User: What surface does this antibody Fv cover on its target, a CHRD domain-containing protein?

Target: MPRLTRASATLLAFAATGLLSPAWAEQMMFHADLTGAAQVPPVDTAATGAADVTVDSDAMTVSWTVTYEGLSGDPVAAHFHGPASPEETAPPVIDISANLAQGSAEITPEQMQMIQDGQTYINIHTEANPDGEIRGQVMAAAQ

Starting Fv: VH: QVQLQESGPGLVKPSQTLSLTCSFSGFSFSPNVNAVGWIRQPSGKGLEWLAYIDYFDYIRYNPSLKSRLTISKDTSKNQVSLKITSVTAADTAVYFCARIDGTSLAYWGQGTLVTVSS VL: DIQMTQSTSSLSASVGDRVTITCRASQRISKSLAWYQQKPGKAVKLLIYYTNRLQSGVPSRFSGSGSGTDYTLTISSLQQEDFATYFCQQSRNERFTFGQGTKLEIK

A model of the two together, with the target as the first chain:
Amino acid sequence: MPRLTRASATLLAFAATGLLSPAWAEQMMFHADLTGAAQVPPVDTAATGAADVTVDSDAMTVSWTVTYEGLSGDPVAAHFHGPASPEETAPPVIDISANLAQGSAEITPEQMQMIQDGQTYINIHTEANPDGEIRGQVMAAAQ
Amino acid sequence: QVQLQESGPGLVKPSQTLSLTCSFSGFSFSPNVNAVGWIRQPSGKGLEWLAYIDYFDYIRYNPSLKSRLTISKDTSKNQVSLKITSVTAADTAVYFCARIDGTSLAYWGQGTLVTVSS
Amino acid sequence: DIQMTQSTSSLSASVGDRVTITCRASQRISKSLAWYQQKPGKAVKLLIYYTNRLQSGVPSRFSGSGSGTDYTLTISSLQQEDFATYFCQQSRNERFTFGQGTKLEIK
Repeated sequence: MPRLTRASATLLAFAATGLLSPAWAEQMMFHADLTGAAQVPPVDTAATGAADVTVDSDAMTVSWTVTYEGLSGDPVAAHFHGPASPEETAPPVIDISANLAQGSAEITPEQMQMIQDGQTYINIHTEANPDGEIRGQVMAAAQ
Repeated sequence: QVQLQESGPGLVKPSQTLSLTCSFSGFSFSPNVNAVGWIRQPSGKGLEWLAYIDYFDYIRYNPSLKSRLTISKDTSKNQVSLKITSVTAADTAVYFCARIDGTSLAYWGQGTLVTVSS
Repeated sequence: DIQMTQSTSSLSASVGDRVTITCRASQRISKSLAWYQQKPGKAVKLLIYYTNRLQSGVPSRFSGSGSGTDYTLTISSLQQEDFATYFCQQSRNERFTFGQGTKLEIK
């Protein structure tokens, strides 16, 4: 039992009475480390950030918390972008600007799959860096 | 019912600017997925993506044509426009606009033929 | 840019046949692939997006599969209305590129 995700236990309910603890509401957890070095092309900034992201496959939602410090100015926009590898850019797909520090949004099956496949990144835009100051790939959280 | 319709000049002389308008209904720009783009198909040839614009005024152009293209939107009219400067016979094609949902062109217009001829 | 190759430009088939159309990318596209149907005089129709997701209103006889560079569209039991040109499209790195098309003709 070294690894317990909230997944689902799994188990086979085989004539047994209701002892299965179903994970019908599956939540998956992700993390992003946001840096200027992760931008494409890289941005020279001392700013950093971090995001915790949860996907709820039953509700079809994504939720997030984002922290950051050292930005060149207040954020003017923030988004999930995808689909992209760490070496690519992509259009915004989920606007988080109004609730950057903490929020949730409904997502499509395609957007959920992008997140689950590690194909999205969070990008924080500032006036000095309108294409983004810090960026981080959204990856399954370590366990 | 999502609908898109292209309008354009039909015939344009070489070296002039081609102007196209996409009028759409059944949706508006939204921050999550919606973009509108332009694609063309020369007679007997494949499809070539030209440009798109989204809710955020985020614009991308096909790099091989970028110097000649300008895309814009008028959200109050549900319209997207494309201009192509310095046209030649190679720009003769059927021009489509389409709504882009994430990674795909979910709804297309019927296309409008533009012929570049003296 | 990523080149999309459909190795077959034309296929002949009969109503009721299972048909498979292939598409190959010049580099990995991480399932970011769509399939379209084009008929003369009709608007282009999205069939499949993100490799295997069926667009609303598309009959379930259409399906998609693939990964990496190799992708397929399958029509499980060909109908009269399915005779058309089919093309694939990728969307990596904010650019769209299309295969050259496969024309499906009645045998």

Model: It covers proline-rich loop residues around P83 and E88 to P92, strand residues H79 and D95, and a helical face from P109 to D117, with Q119 just beyond. All structures and outcomes here are computed predictions, not measurements. Binder residues carry H: or L: for heavy or light chain, target residues have no prefix, and numbering is sequential along each chain. The parent sequence means the best design so far.

User: L:R92 rests against P83, forms a salt bridge with E88 and hydrogen-bonds to Q119. What does L:R92→L do to binding?

Model: It greatly weakens predicted binding, and no reliable pose emerges. Leucine can make neither polar interaction, which probably explains the loss.

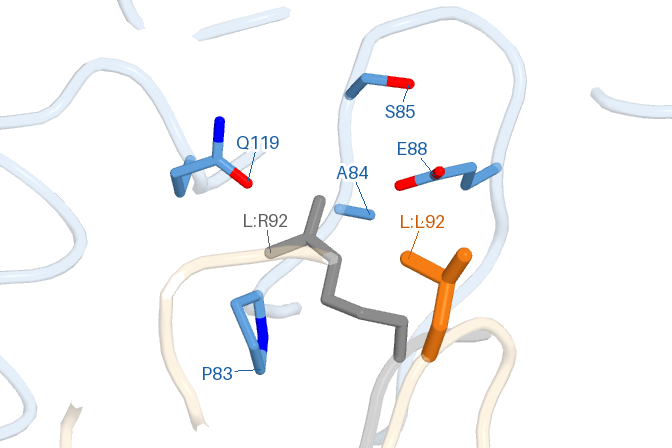
L:R92→L near P83, E88 and Q119, with the old side chain gray, the new one orange and target residues blue. Throughout, dashed lines are the polar contacts of just the one model drawn; the text follows the consensus of the predictions, so the two can differ.

User: H:V33 grazes V93 and Q111, H:D101 grazes E110, and L:S30 grazes Q119. Characterise the combined effect of H:V33→Y, H:D101→N and L:S30→N.

Model: Unfavourable: predicted binding suffers. The mutant has no dependable pose, and no single edit can be blamed.

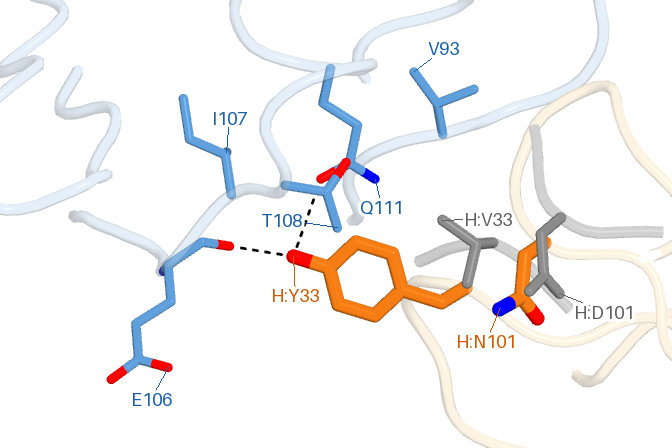
H:V33→Y and H:D101→N near V93, T108 and Q111.

User: L:K31 has no stable contact. Would L:K31→R damage the interface?

Model: No, binding is expected to hold. Arginine reaches Q113 and pairs with D117, but L:N93 loses its hydrogen bond to the T89 backbone, perhaps cancelling the gain. The parent sequence stays.

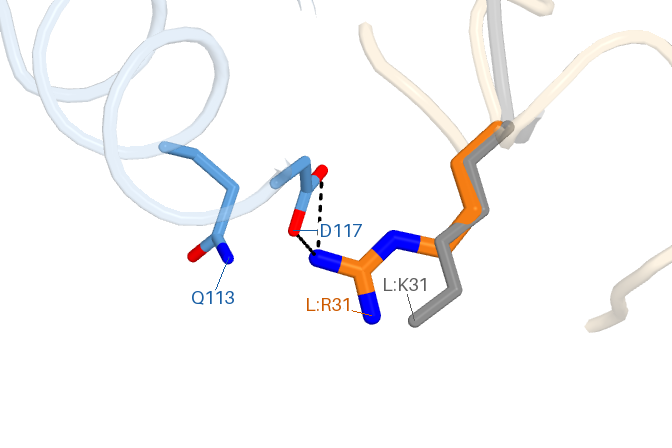
L:K31→R beside Q113 and D117.

User: H:G102 brushes E110, L:S91 has no lasting contact, and L:N93 meets E88 and bonds to the T89 backbone. What do H:G102→V, L:S91→G and L:N93→G do together?

Model: They strengthen predicted binding, and this mutant becomes the parent sequence. H:V102 sits against E110, L:G91 skims P83, and L:G93 makes a backbone-to-backbone hydrogen bond with P83, although some packing elsewhere is lost. Valine may fill space while the glycines let their loop settle, but the contributions cannot be separated.

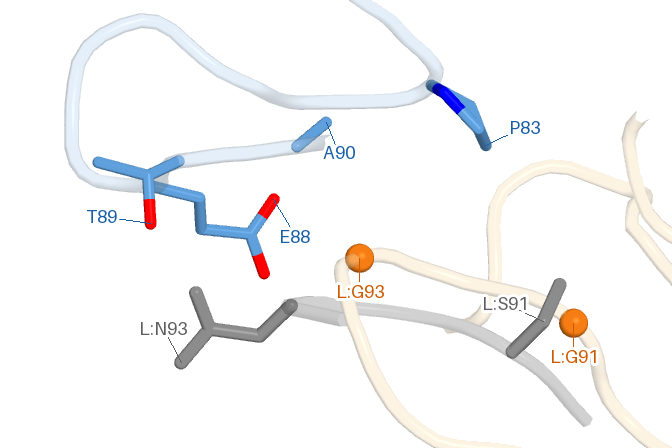
L:N93→G and L:S91→G near P83, E88 and T89.

User: H:N32 hydrogen-bonds to Q111 and the D95 backbone, H:T103 touches P83 and bonds to E110, and L:E94 bonds to T89 and touches A90. Characterise H:N32→S with H:T103→A and L:E94→D.

Model: Strongly unfavourable in the prediction, with no trustworthy pose. All three side chains shorten, plausibly withdrawing several contacts at once.

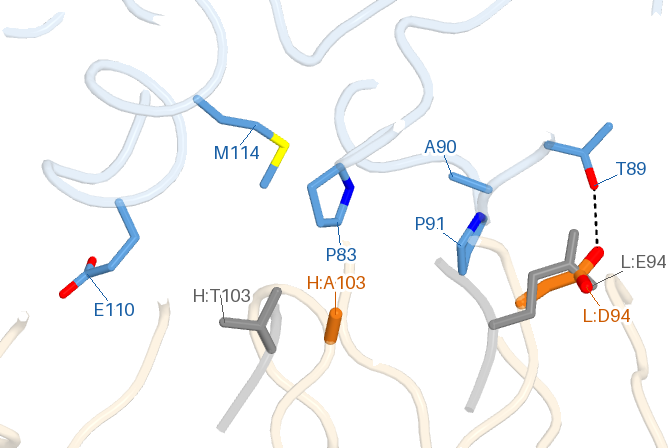
L:E94→D and H:T103→A near P83, T89, A90 and E110.

User: L:K31 still lacks a steady partner. Does L:K31→R harm this parent sequence?

Model: No, predicted binding holds. Arginine only brushes Q113 and D117 here, and lysine stays.

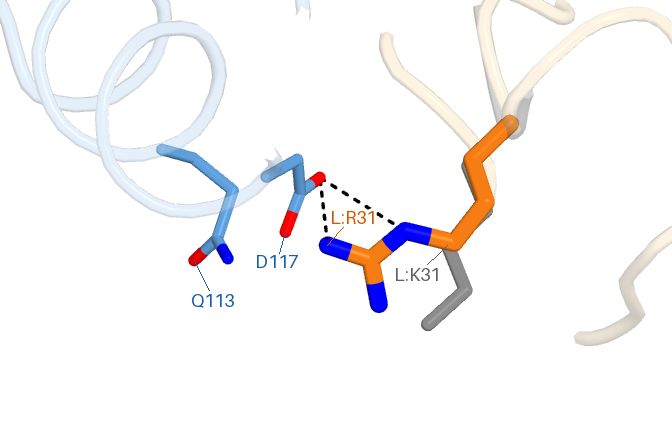
L:K31→R with Q113 and D117.

User: H:Y52 lightly touches P91. What does H:Y52→K do?

Model: It weakens modelled binding. Lysine still grazes P91 and H:V102 gains M114, but H:Y58 loses P92, H:N32 its D95 bond and L:S30 its packing against Q119. The aromatic ring may help position neighbouring binder residues.

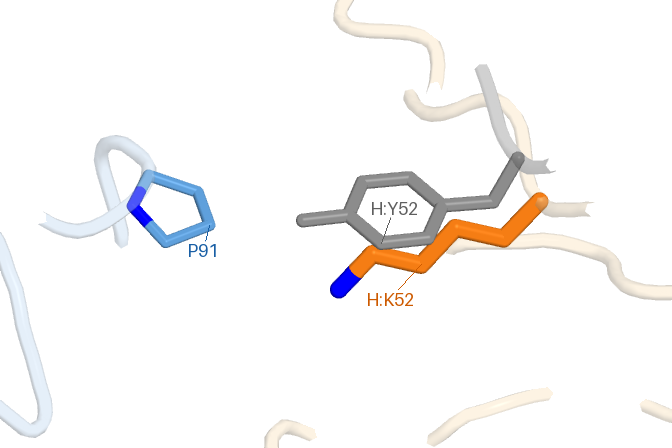
H:Y52→K beside P91.

User: L:R53 lies against P109 and hydrogen-bonds to Q113. How would you characterise L:R53→N?

Model: Favourable: predicted binding improves, and the edit joins the parent sequence. Asparagine keeps the Q113 bond, L:K31 gains a salt bridge with D117, and L:Y50 regains contact with M114, while L:G93 and L:E94 lose their bonds to P83 and T89. A shorter side chain may let the light chain sit better against the helix.

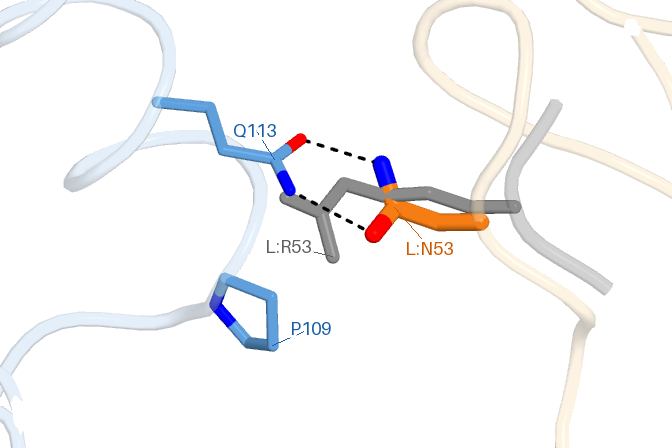
L:R53→N near P109 and Q113.

User: H:S104 just reaches E110. Can you tell me whether H:S104→T damages the interface?

Model: No damage is predicted, nor any gain. Threonine also just reaches E110, so its extra methyl apparently adds little. Serine stays.

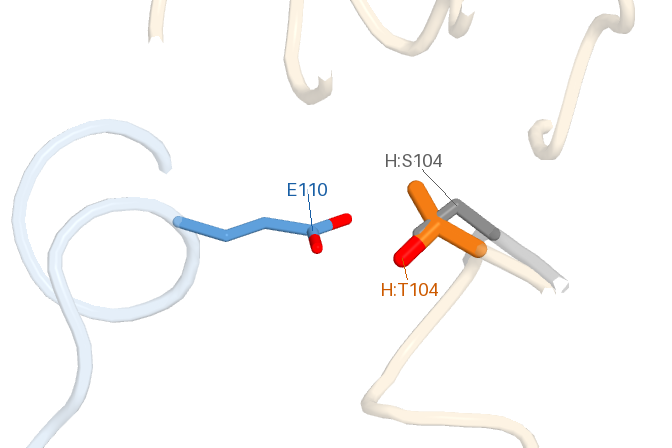
H:S104→T beside E110.

User: L:R92 still engages P83, E88 and Q119. What does L:R92→S do?

Model: It sharply weakens predicted binding. Serine hardly reaches P83 or E88, and restored bonds from L:G93 and L:E94 do not compensate. As leucine also fares badly, arginine's length and positive charge probably matter.

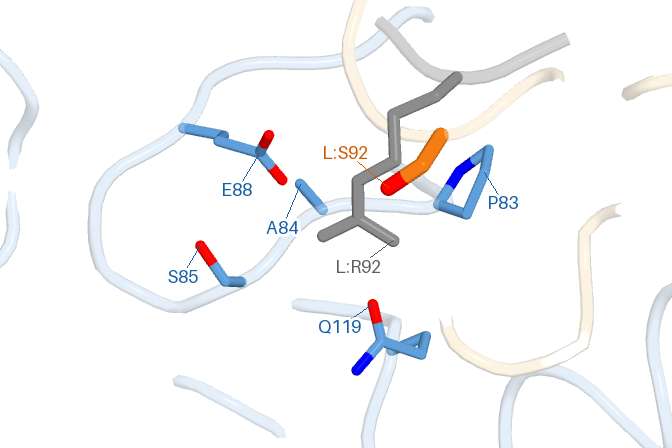
L:R92→S near P83, E88 and Q119.

User: H:V102 nestles against V93, E110 and Q111, L:N53 bonds to Q113, and L:R92 pairs with E88. Characterise H:V102→R, L:N53→A and L:R92→L together.

Model: Very unfavourable: computed binding falls steeply, without a reliable pose. L:R92→L alone is very harmful in the starting design and may suffice here, so the other edits cannot be judged.

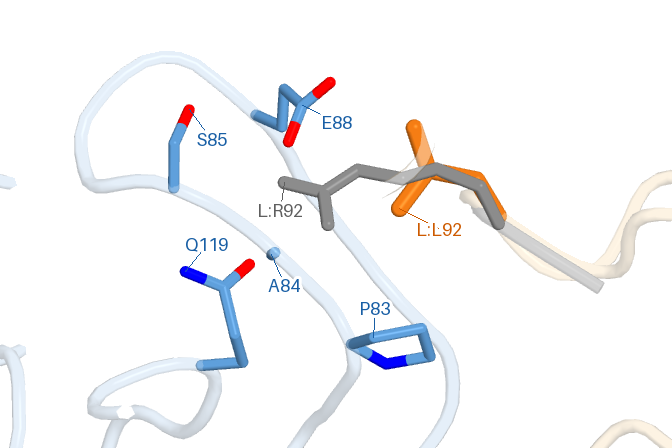
L:R92→L laid onto the earlier design's pose, near P83, E88 and Q119.

User: L:S32 grazes P83, L:G93 currently has no steady contact, and L:Y50 covers E110, Q113 and M114 while bonding to D117. Do L:S32→F, L:Y50→N and L:G93→D damage the interface?

Model: Yes, binding is predicted to suffer severely, and the pose is uncertain. Losing the tyrosine ring, crowding P83 or placing an acid near E88 could each contribute.

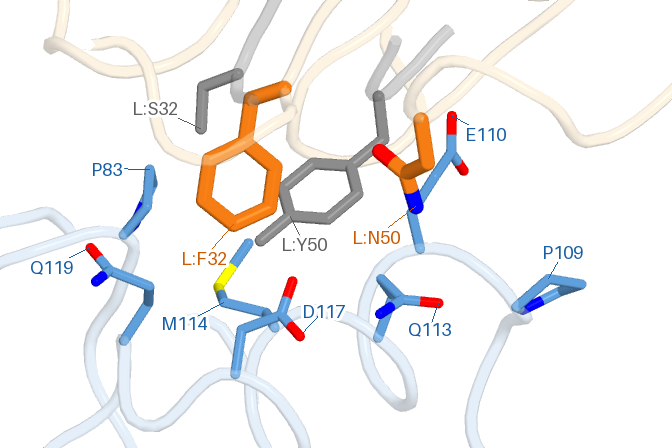
L:Y50→N and L:S32→F near P83, E110, Q113, M114 and D117.

User: Framework residue L:Y49 leans on E110. What does L:Y49→F do?

Model: Nothing notable; predicted binding holds steady, and tyrosine stays. Phenylalanine keeps the E110 contact, suggesting the hydroxyl is dispensable, though H:N32 loses its D95 bond.

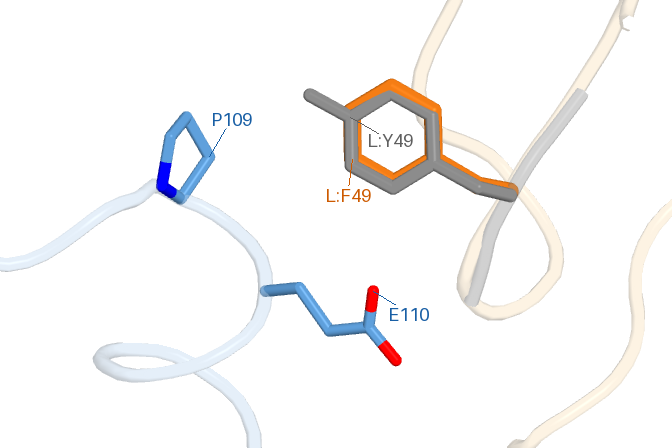
L:Y49→F near P109 and E110.

User: L:S30 contacts Q119. Characterise the effect of L:S30→Q.

Model: Neutral: modelled binding is unaltered. Glutamine makes the same contact, seemingly gaining nothing from its length, and is not adopted.

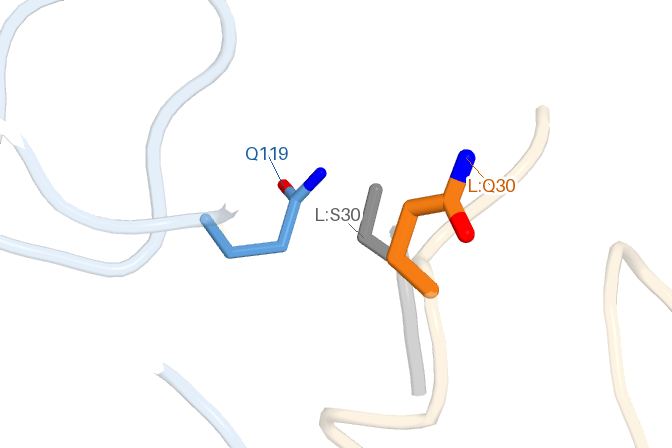
L:S30→Q beside Q119.

User: L:Y50 spans E110, Q113 and M114 and bonds to D117. Does L:Y50→H hurt the interface?

Model: Yes, predicted binding suffers. Histidine retains E110 and Q113, hydrogen-bonding to the latter, but loses M114 and D117, and the L:K31 salt bridge disappears too. Despite gains elsewhere, the smaller ring seems too short for this helical face.

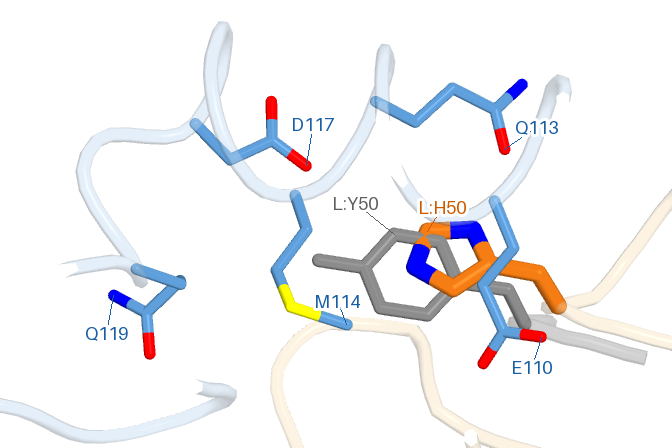
L:Y50→H near E110, Q113, M114 and D117.

User: With H:Y52 only skimming P91, what does H:Y52→F do?

Model: Predicted binding holds steady, and the parent sequence is unchanged. Phenylalanine has no stable target contact, while H:R60 meets P91, H:T103 presses against E110 and L:G93 bonds to P83. Compared with lysine, this suggests the ring matters more than the hydroxyl.

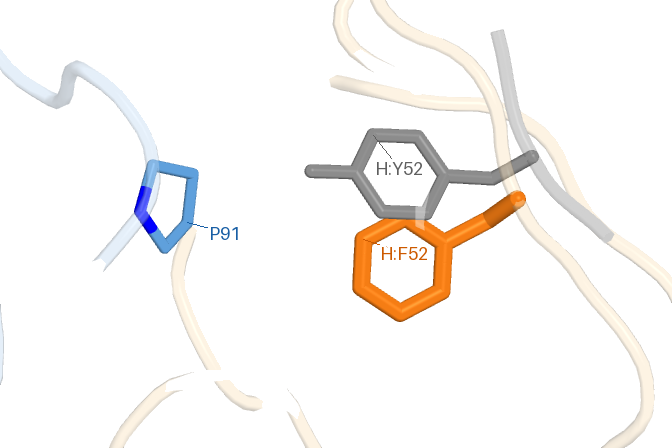
H:Y52→F beside P91.

User: H:T103 touches P83 and hydrogen-bonds to E110. Characterise H:T103→R.

Model: Strongly favourable: predicted binding improves greatly, and the edit is kept. Arginine lies against both P83 and P91 and bonds to E110 through its own backbone. L:G93 and L:E94 recover their bonds to P83 and T89, while those from H:N32 to D95 and L:R92 to Q119 lapse. No new salt bridge appears, so the benefit probably comes from the long side chain spanning the prolines.

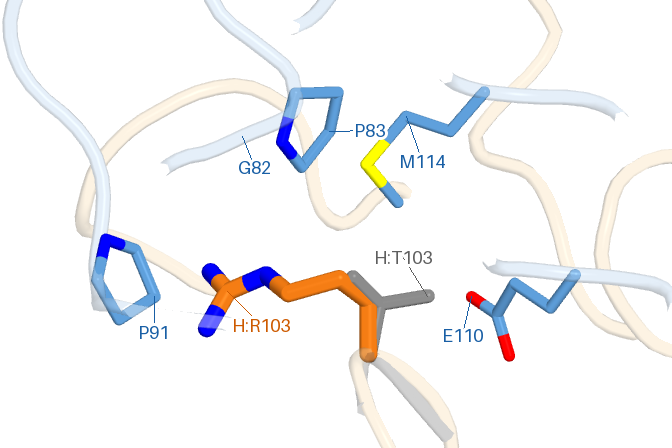
H:T103→R near P83, P91, E110 and M114.

User: Which design is best overall?

Model: The one carrying H:G102→V, H:T103→R, L:R53→N, L:S91→G and L:N93→G. It is predicted to bind far better than the start, with a confidently modelled interface.

Its sequence: VH: QVQLQESGPGLVKPSQTLSLTCSFSGFSFSPNVNAVGWIRQPSGKGLEWLAYIDYFDYIRYNPSLKSRLTISKDTSKNQVSLKITSVTAADTAVYFCARIDVRSLAYWGQGTLVTVSS VL: DIQMTQSTSSLSASVGDRVTITCRASQRISKSLAWYQQKPGKAVKLLIYYTNNLQSGVPSRFSGSGSGTDYTLTISSLQQEDFATYFCQQGRGERFTFGQGTKLEIK

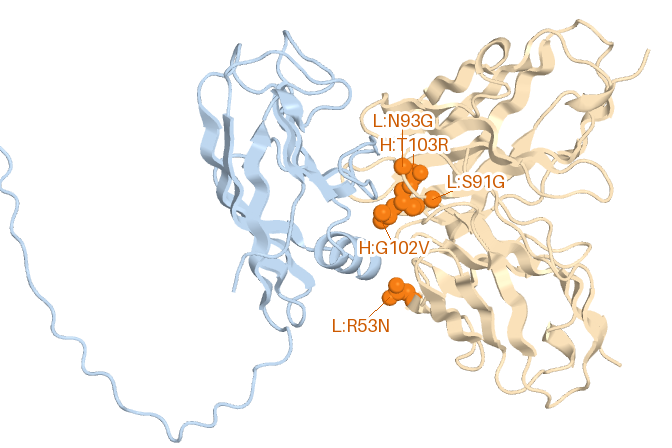
The whole final complex, target pale blue and binder pale orange, with side chains that differ from the start as orange spheres.

User: What does this target want from a binder?

Model: Along the proline-rich loop, the predictions favor arginine at L:92 to pair with E88 and at H:103 to cover P83 and P91. L:G93 and L:E94 add hydrogen bonds there. Aromatic H:F56 and H:Y58 cover the patch around P92, though no mutant tests them.

On the helix, they favor tyrosine at L:50 reaching D117, compact, polar asparagine at L:53 facing Q113, and either tyrosine or phenylalanine at L:49 against E110. Valine at H:102 and the glycines at L:91 and L:93 are supported only as a group.

The predictions argue against shorter, uncharged residues at L:92, a smaller side chain at L:50 and lysine in place of the ring at H:52. Enlarging L:S30, L:K31 or H:S104 brings no expected gain in the forms tried.